Designing a minibinder for a Tremellomycetes S24/S35 domain protein

The target is the ribosomal protein S24/S35 mitochondrial conserved domain-containing protein from Tremellomycetes.

Target sequence: MSITRTLTRPAKSLLLLRLRPSTTQFRMSSAPSSSAEVPNFGFKERTPTSEEQGLVDDVLQLYQLHPVSSAYARYDPSATFHDPVGIAHGLDAVKAQFNAMPSIFSSSETKGLKFLDNPEVKSPSVQITLSQLYHFKFPPVQKLVNSKVTLHVDPSSNLILTHDEEWDGKANTTGEDGFFGMINEIRKKATAATVQAGVDTTPHDLQK

Starting binder: SDDEDELFDFMFSVYRFFKGFGMSDREIAEVILYILRNNGAYDVDIDEENVEEILEILREHMRRN

Predicted structure:
């Protein structure tokens, strides 16, 4: 089956089919589900300061599929993002996490948010609960995710050093690269191959 | 290591993640193809043959583990 080289990888034959024209139909979906109370993970709710509210509003744009520079400006260049799937190290990896979300989800709705009164999370750091309804582009299903989000902020720079997300009773793992980071690694490799074909180093493997 | 290995690791990570969301194997295969088409600059159709190919890849990997 292989033609040009000694390959023992016949299982990738369909994945070598690239750059074929395709027709995509987009579907608009709606429909809030019933209101559910946002969990508080065993902490009391508190009122944020205006500064805390502004920080969370900027970060919330990422969850709402708006990966804009004003949101990323809140992060230290060495910031980490940690979720139940893995850890993304550095602001470029954080961007990879959130920049990939609009390619998978058609919409993302905040169903609830509360600031938590956790004495171990001291100002300017914040901890919130977030209930976020994600609508997939394909297949067109929706999933509600309840999370506890902690933004650890350096008081000297006022920048986020770590962004931790825990889902509804699930502990974070120590594995490399969070799920959305892996999606963006695929995207970055495809982009780099396109750029390399015009600019720098040879593309490695996107045959044809 | 290899681009094939990275692509396989991506597929399995997508599978593990969305299985936790309660998605079916077929729905997950569709998501994988969607991501490859729209994020990976692949020109791949989301059709029955390609879905079955993804499912076969995922089943083979799970048997080895």
């Amino acid at each position: 089956m292989s033609i040009t080289r000694t390959l023992t990888r016949p299982a990738k034959s369909l994945l070598l089919l690239r750059l074929r024209p395709s027709t995509t139909q987009f579907r608009m979906s709606s429909a809030p589900s019933s209101s559910a109370e946002v969990p508080n993970f065993g902490f009391k709710e508190r009122t944020p300061t205006s500064e805390e509210q502004g920080l969370v509003d900027d970060v919330l744009q990422l969850y709402q599929l708006h990966p804009v520079s004003s949101a990323y400006a809140r992060y230290d260049p060495s910031a980490t993002f940690h979720d139940p799937v893995g850890i993304a190290h550095g602001l470029d990896a954080v961007k990879a996490q959130f920049n990939a979300m609009p390619s998978i989800f058609s919409s993302s709705e905040t169903k609830g948010l509360k600031f938590l009164d956790n004495p171990e999370v001291k100002s300017p750091s914040v901890q919130i609960t977030l209930s976020q309804l994600y609508h997939f582009k394909f297949p067109p299903v929706q999933k509600l995710v309840n999370s506890k989000v902690t933004l650890h902020v350096d008081p000297s720079s006022n920048l986020i050093l770590t962004h931790d997300e825990e889902w509804d009773g699930k502990a974070n793992t120590t594995g490399e690269d969070g799920f959305f980071g892996m999606i963006n690694e695929i995207r970055k490799k495809a982009t780099a191959a396109t750029v390399q074909a015009g600019v720098d180093t040879t593309p490695h493997d996107l045959q044809k | 290591s290899d681009d094939e290995d990275e692509l396989f690791d991506f597929m399995f990570s997508v599978y593990r993640f969305f299985k936790g969301f309660g998605m079916s194997d077929r729905e997950i295969a569709e998501v994988i193809l969607y991501i490859l088409r729209n994020n990976g600059a692949y020109d791949v159709d989301i059709d029955e043959e390609n879905v079955e190919e993804i499912l076969e890849i995922l089943r083979e990997h799970m048997r080895r583990n």

All structures and changes in binding described here come from prediction, not measurement.

1. Problem: How does the starting binder fare with tryptophan in place of Asp9 and valine in place of Glu27? Solution: Predicted affinity is lower. Neither design can be placed reliably on the target, so contacts offer no explanation. The starting binder remains the current lead.

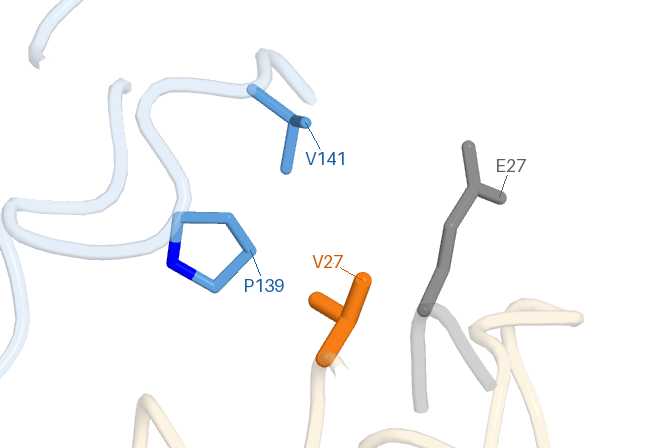
Valine in place of binder Glu27, near target Pro139 and Val141, with the old side chain gray, the new one orange and target residues blue. In every panel, a dashed line is a polar contact in that particular model; the text follows the consensus of the predictions, so the two can differ.

2. Problem: What about aspartate in place of Glu4 and valine in place of Ile46? Solution: The pair is predicted to be deleterious and is dropped. Both substitutions shorten a binder side chain, but without a dependable pose the cause is unclear.

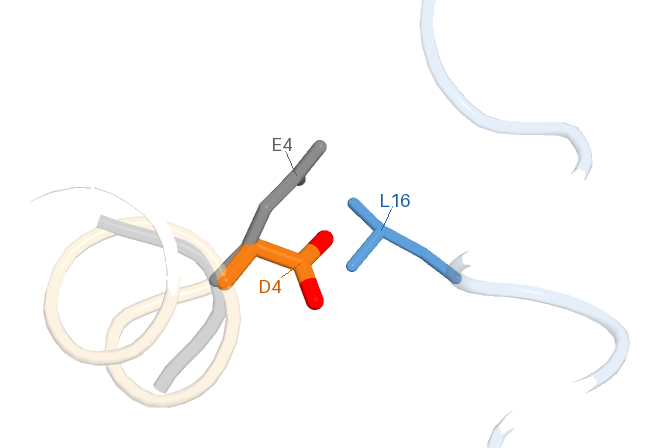
Aspartate in place of binder Glu4, near target Leu16, with the old binder overlaid on the new pose.

3. Problem: What does isoleucine in place of Asn39 do in the binder's second helix? Solution: Predicted affinity is far higher, and this variant becomes the current lead. A well-defined pose emerges, with Ile39 against target Ser103, Ile183 and Arg187. A branched hydrocarbon probably suits this partly nonpolar patch better than a polar amide does.

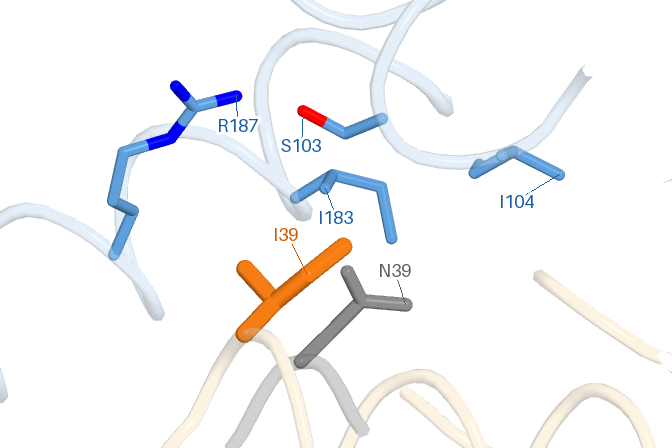
Isoleucine in place of binder Asn39, with target Ser103, Ile104, Ile183 and Arg187.

4. Problem: What follows from isoleucine in place of Val14 and phenylalanine in place of Glu30? Solution: The modelled interaction gets weaker, so neither is kept. Binder position 14 still meets target Phe179, while position 30 keeps target Phe138 and Pro139 and adds Phe26. However, the binder shifts and its Glu27 leaves target Pro139, which may offset the added packing.

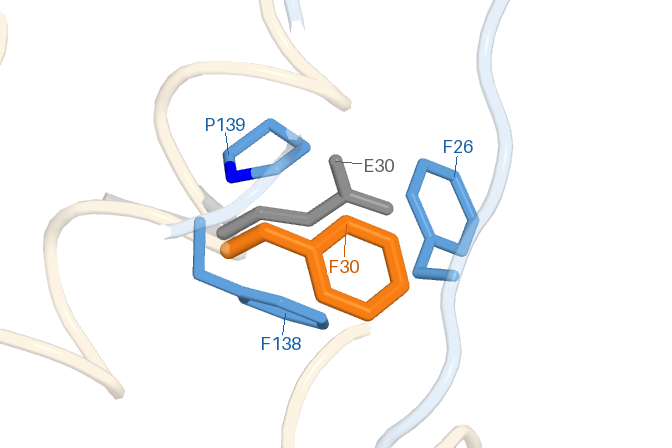
Phenylalanine in place of binder Glu30, with target Phe26, Phe138 and Pro139.

5. Problem: How does asparagine in place of Phe18, in the first helix, affect the binder? Solution: It is predicted to be severely damaging and is discarded. Binder Phe18 rests against target Phe105, Phe136 and Phe179, whereas the variant has no reliable pose. A small amide probably cannot replace a ring in this aromatic cluster.

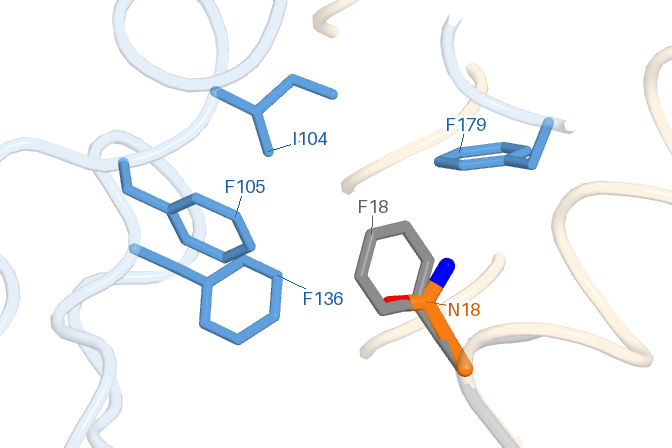
Asparagine in place of binder Phe18, overlaid on the earlier pose, with target Ile104, Phe105, Phe136 and Phe179.

6. Problem: What happens with glutamate in place of Asp3 and tyrosine in place of Phe17? Solution: The pair is predicted to be highly beneficial, and both enter the current lead. Binder position 3 makes no lasting contact either way, and Tyr17 keeps the same target partners: Val85, Trp167, Phe179 and Phe180. As the pose shifts, binder Phe10 loses target Ile183 and binder Ile39 loses target Ser103. These contacts do not explain the gain.

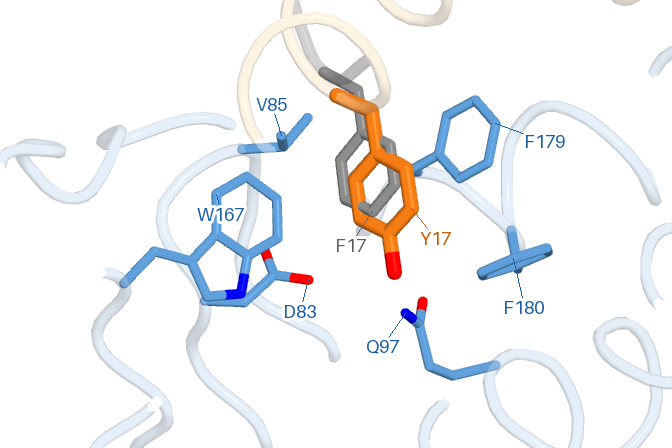
Tyrosine in place of binder Phe17, with target Asp83, Val85, Trp167, Phe179 and Phe180.

7. Problem: In the third helix, what comes of tryptophan in place of Glu49 and leucine in place of Ile57? Solution: Predicted affinity is much lower, and the current lead stands. Binder Glu49 forms a salt bridge with target Arg20, while the uncharged tryptophan only grazes target Lys12. Position 57 has no steady partner in either design. Binder Ile35 and Ile46 also lose target Ile183 and Phe138, respectively, so lost charge pairing and lost packing may both contribute.

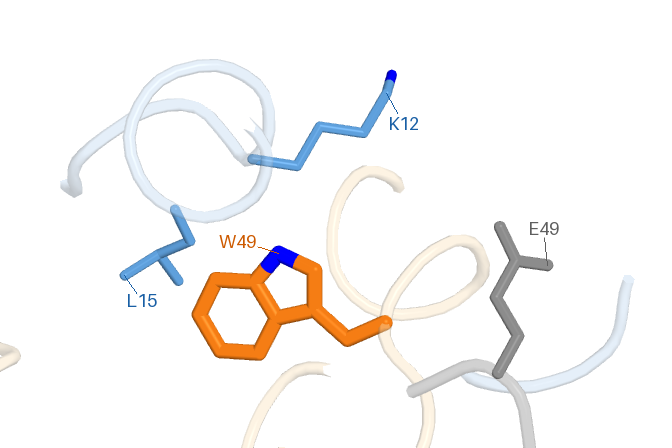
Tryptophan in place of binder Glu49, near target Lys12 and Leu15, with the old binder overlaid on the new pose.

8. Problem: What is the effect of tyrosine in place of Glu6 and glutamine in place of Asp45? Solution: The pair is predicted to be neutral and is not adopted. Binder position 6 trades a salt bridge with target Lys189 for packing against Met182, Glu185 and Ile186 and a hydrogen bond to the Met182 backbone, plausibly an even exchange. Binder Ile39 regains target Ser103, while loop position 45 stays unengaged.

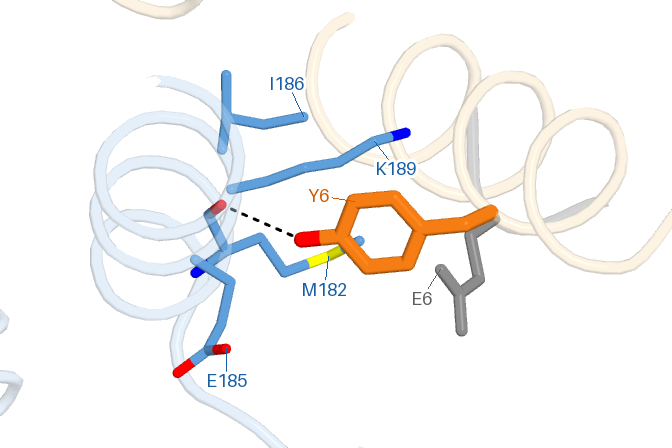
Tyrosine in place of binder Glu6, with target Met182, Glu185, Ile186 and Lys189.

9. Problem: How does the binder respond to arginine in place of Asp9 and lysine in place of Tyr17? Solution: The modelled interaction gets stronger, making this the current lead. Binder Lys17 retains the tyrosine's packing partners and adds a salt bridge to target Asp83, while Arg9 lies against target Met182, which aspartate only brushed. Binder Arg16 and Ile39 gain target Val85 and Ser103, respectively, and binder Phe21 loses target Lys143. Lysine's nonpolar stem and charged tip seem well matched to this site, though neither substitution is tested alone.

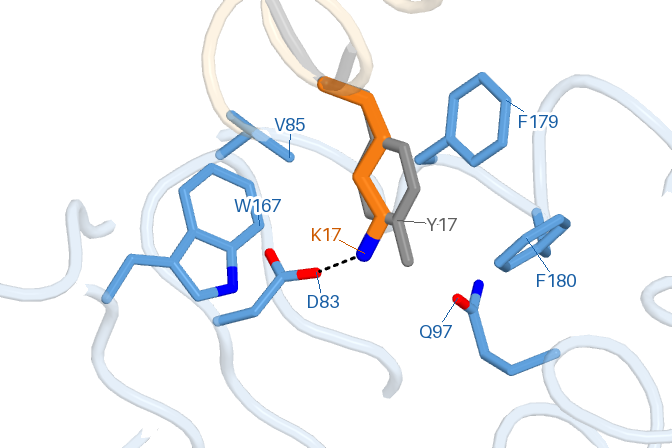
Lysine in place of binder Tyr17, with target Asp83, Val85, Trp167, Phe179 and Phe180.

10. Problem: What results from lysine in place of Val44 and isoleucine in place of Glu49? Solution: Predicted affinity is lower, so both are dropped. The binder's loop loses the packing of Val44 against target Leu17 and of Ile46 against target Phe138. The salt bridge from binder Glu49 to target Arg20 disappears again, and any of these losses could matter.

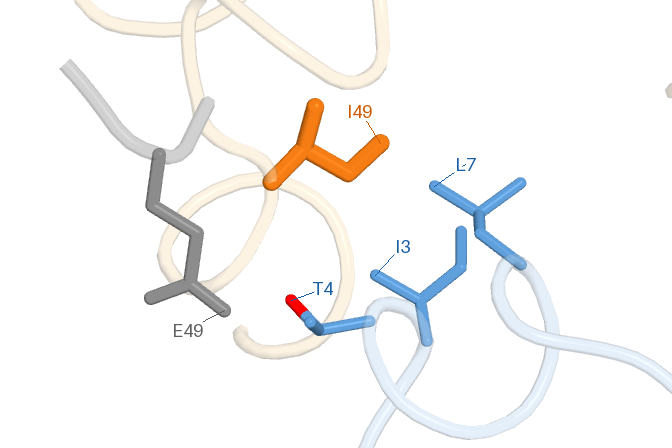
Isoleucine in place of binder Glu49, near target Ile3, Thr4 and Leu7, with the old binder overlaid on the new pose.

11. Problem: What about methionine in place of Phe21 and leucine in place of Val31? Solution: The modelled interaction gets far weaker, and neither is kept. Both positions retain their partners, but the binder moves. Despite new contacts elsewhere, its Arg16, Lys17 and Ile35 lose target Val85, Trp167 and Ile183, respectively. Side-chain shape may therefore matter here as well as hydrophobicity.

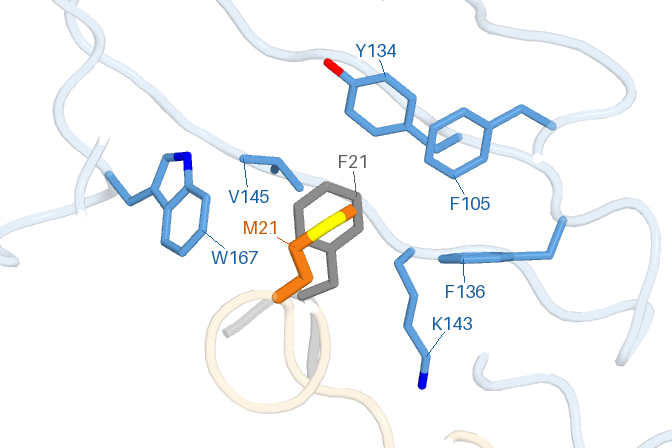
Methionine in place of binder Phe21, with target Phe105, Tyr134, Val145 and Trp167.

12. Problem: How does a variant with tyrosine in place of Asp43 and tryptophan in place of Ile57 fare? Solution: Predicted affinity is about the same, and the current lead stays. Binder Asp43 only skims target Ala11 and Leu19, whereas Tyr43 lies against target Arg18 and forms a backbone-to-backbone hydrogen bond with it. Binder Trp57 newly reaches target Leu7. The added contacts bring no evident benefit.

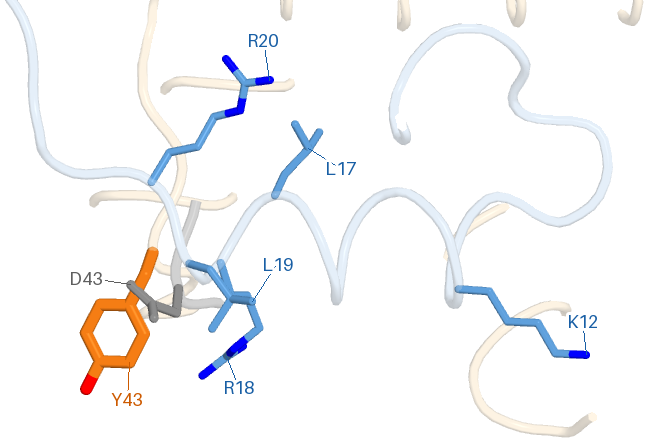
Tyrosine in place of binder Asp43, with target Leu17, Arg18, Leu19 and Arg20.

13. Problem: What happens with leucine in place of Gly40 and tyrosine in place of Asp45? Solution: The pair is predicted to be tolerated, without gain, and is not carried forward. Binder Leu40 settles against target Ile186 and Arg187, where glycine offers little contact, and binder Glu6 gains packing with target Lys189. Perhaps offsetting this, binder Ile39 loses target Arg187, and position 45 loses the current lead's hydrogen bond to the target's Arg20 backbone.

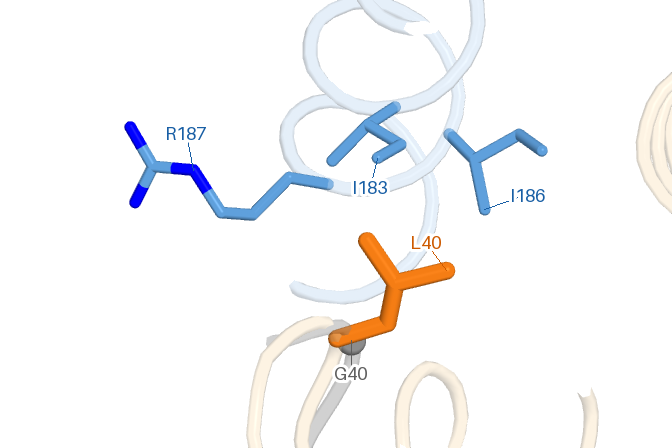
Leucine in place of binder Gly40, near target Ile183, Ile186 and Arg187, with the old binder overlaid on the new pose.

14. Problem: What follows from valine in place of Phe21 and aspartate in place of Glu56? Solution: The variant is predicted to be strongly deleterious and is discarded. Its pose becomes uncertain. In the current lead, Phe21 nestles among target Phe105, Tyr134, Val145 and Trp167, while Glu56 has no stable target contact. The likelier cause is that valine is too small to replace the ring.

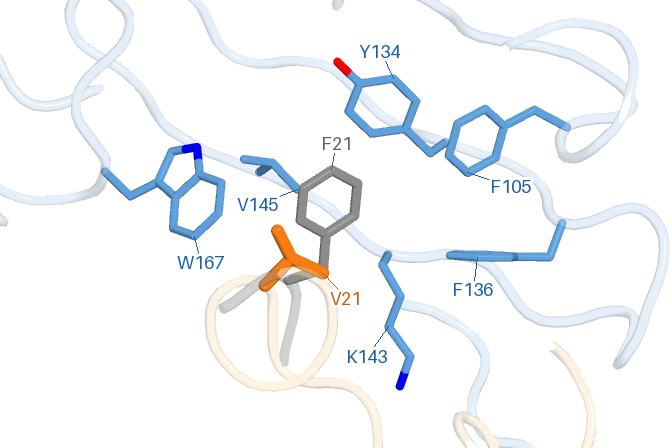
Valine in place of binder Phe21, overlaid on the earlier pose, with target Phe105, Tyr134, Val145 and Trp167.

15. Problem: What is the effect of serine in place of Glu4 and tryptophan in place of Arg9? Solution: The pair is predicted to be neutral, leaving the current lead unchanged. Binder position 4 remains without a steady partner, and tryptophan meets target Met182 as arginine does. This suggests that position 9 does not require a positive charge.

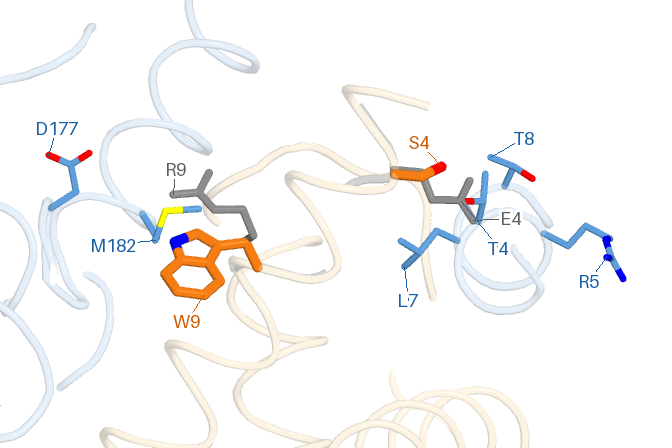
Tryptophan in place of binder Arg9 and serine in place of Glu4, with target Thr4, Arg5, Leu7, Thr8, Asp177 and Met182.

The best design overall is variant 9, which carries Glu3, Arg9, Lys17 and Ile39 and has far higher predicted affinity than the starting binder.

Final binder: SDEEDELFRFMFSVYRKFKGFGMSDREIAEVILYILRNIGAYDVDIDEENVEEILEILREHMRRN

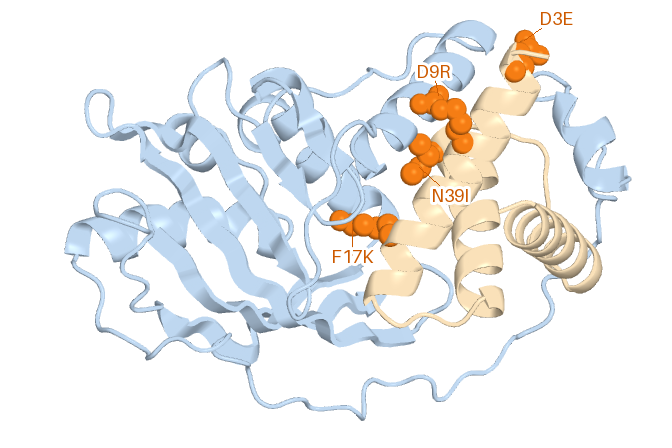
The final complex, with the target pale blue, the binder pale orange and side chains that differ from the start as orange spheres.

The predictions favor a binder whose first helix fits the target's aromatic surface. That means phenylalanine at position 18, against target Phe105, Phe136 and Phe179, and at position 21, against target Phe105, Tyr134, Val145 and Trp167. In the second helix they favor isoleucine at position 39, beside target Ile183, the only gain traced to a single substitution.

Around this core, the predictions appear to favor complementary charges: binder Lys17 for target Asp83 and binder Glu49 for target Arg20. A nonpolar Val44 in the binder's loop and a side chain at position 9 long enough to reach target Met182 also seem useful, though all four preferences rest on paired substitutions. The models argue against a small polar residue at position 18 and, less directly, against losing the ring at 21 or the negative charge at 49. Extra bulk at binder positions 6, 40, 43 and 57 adds contacts but brings no predicted advantage in the combinations tried.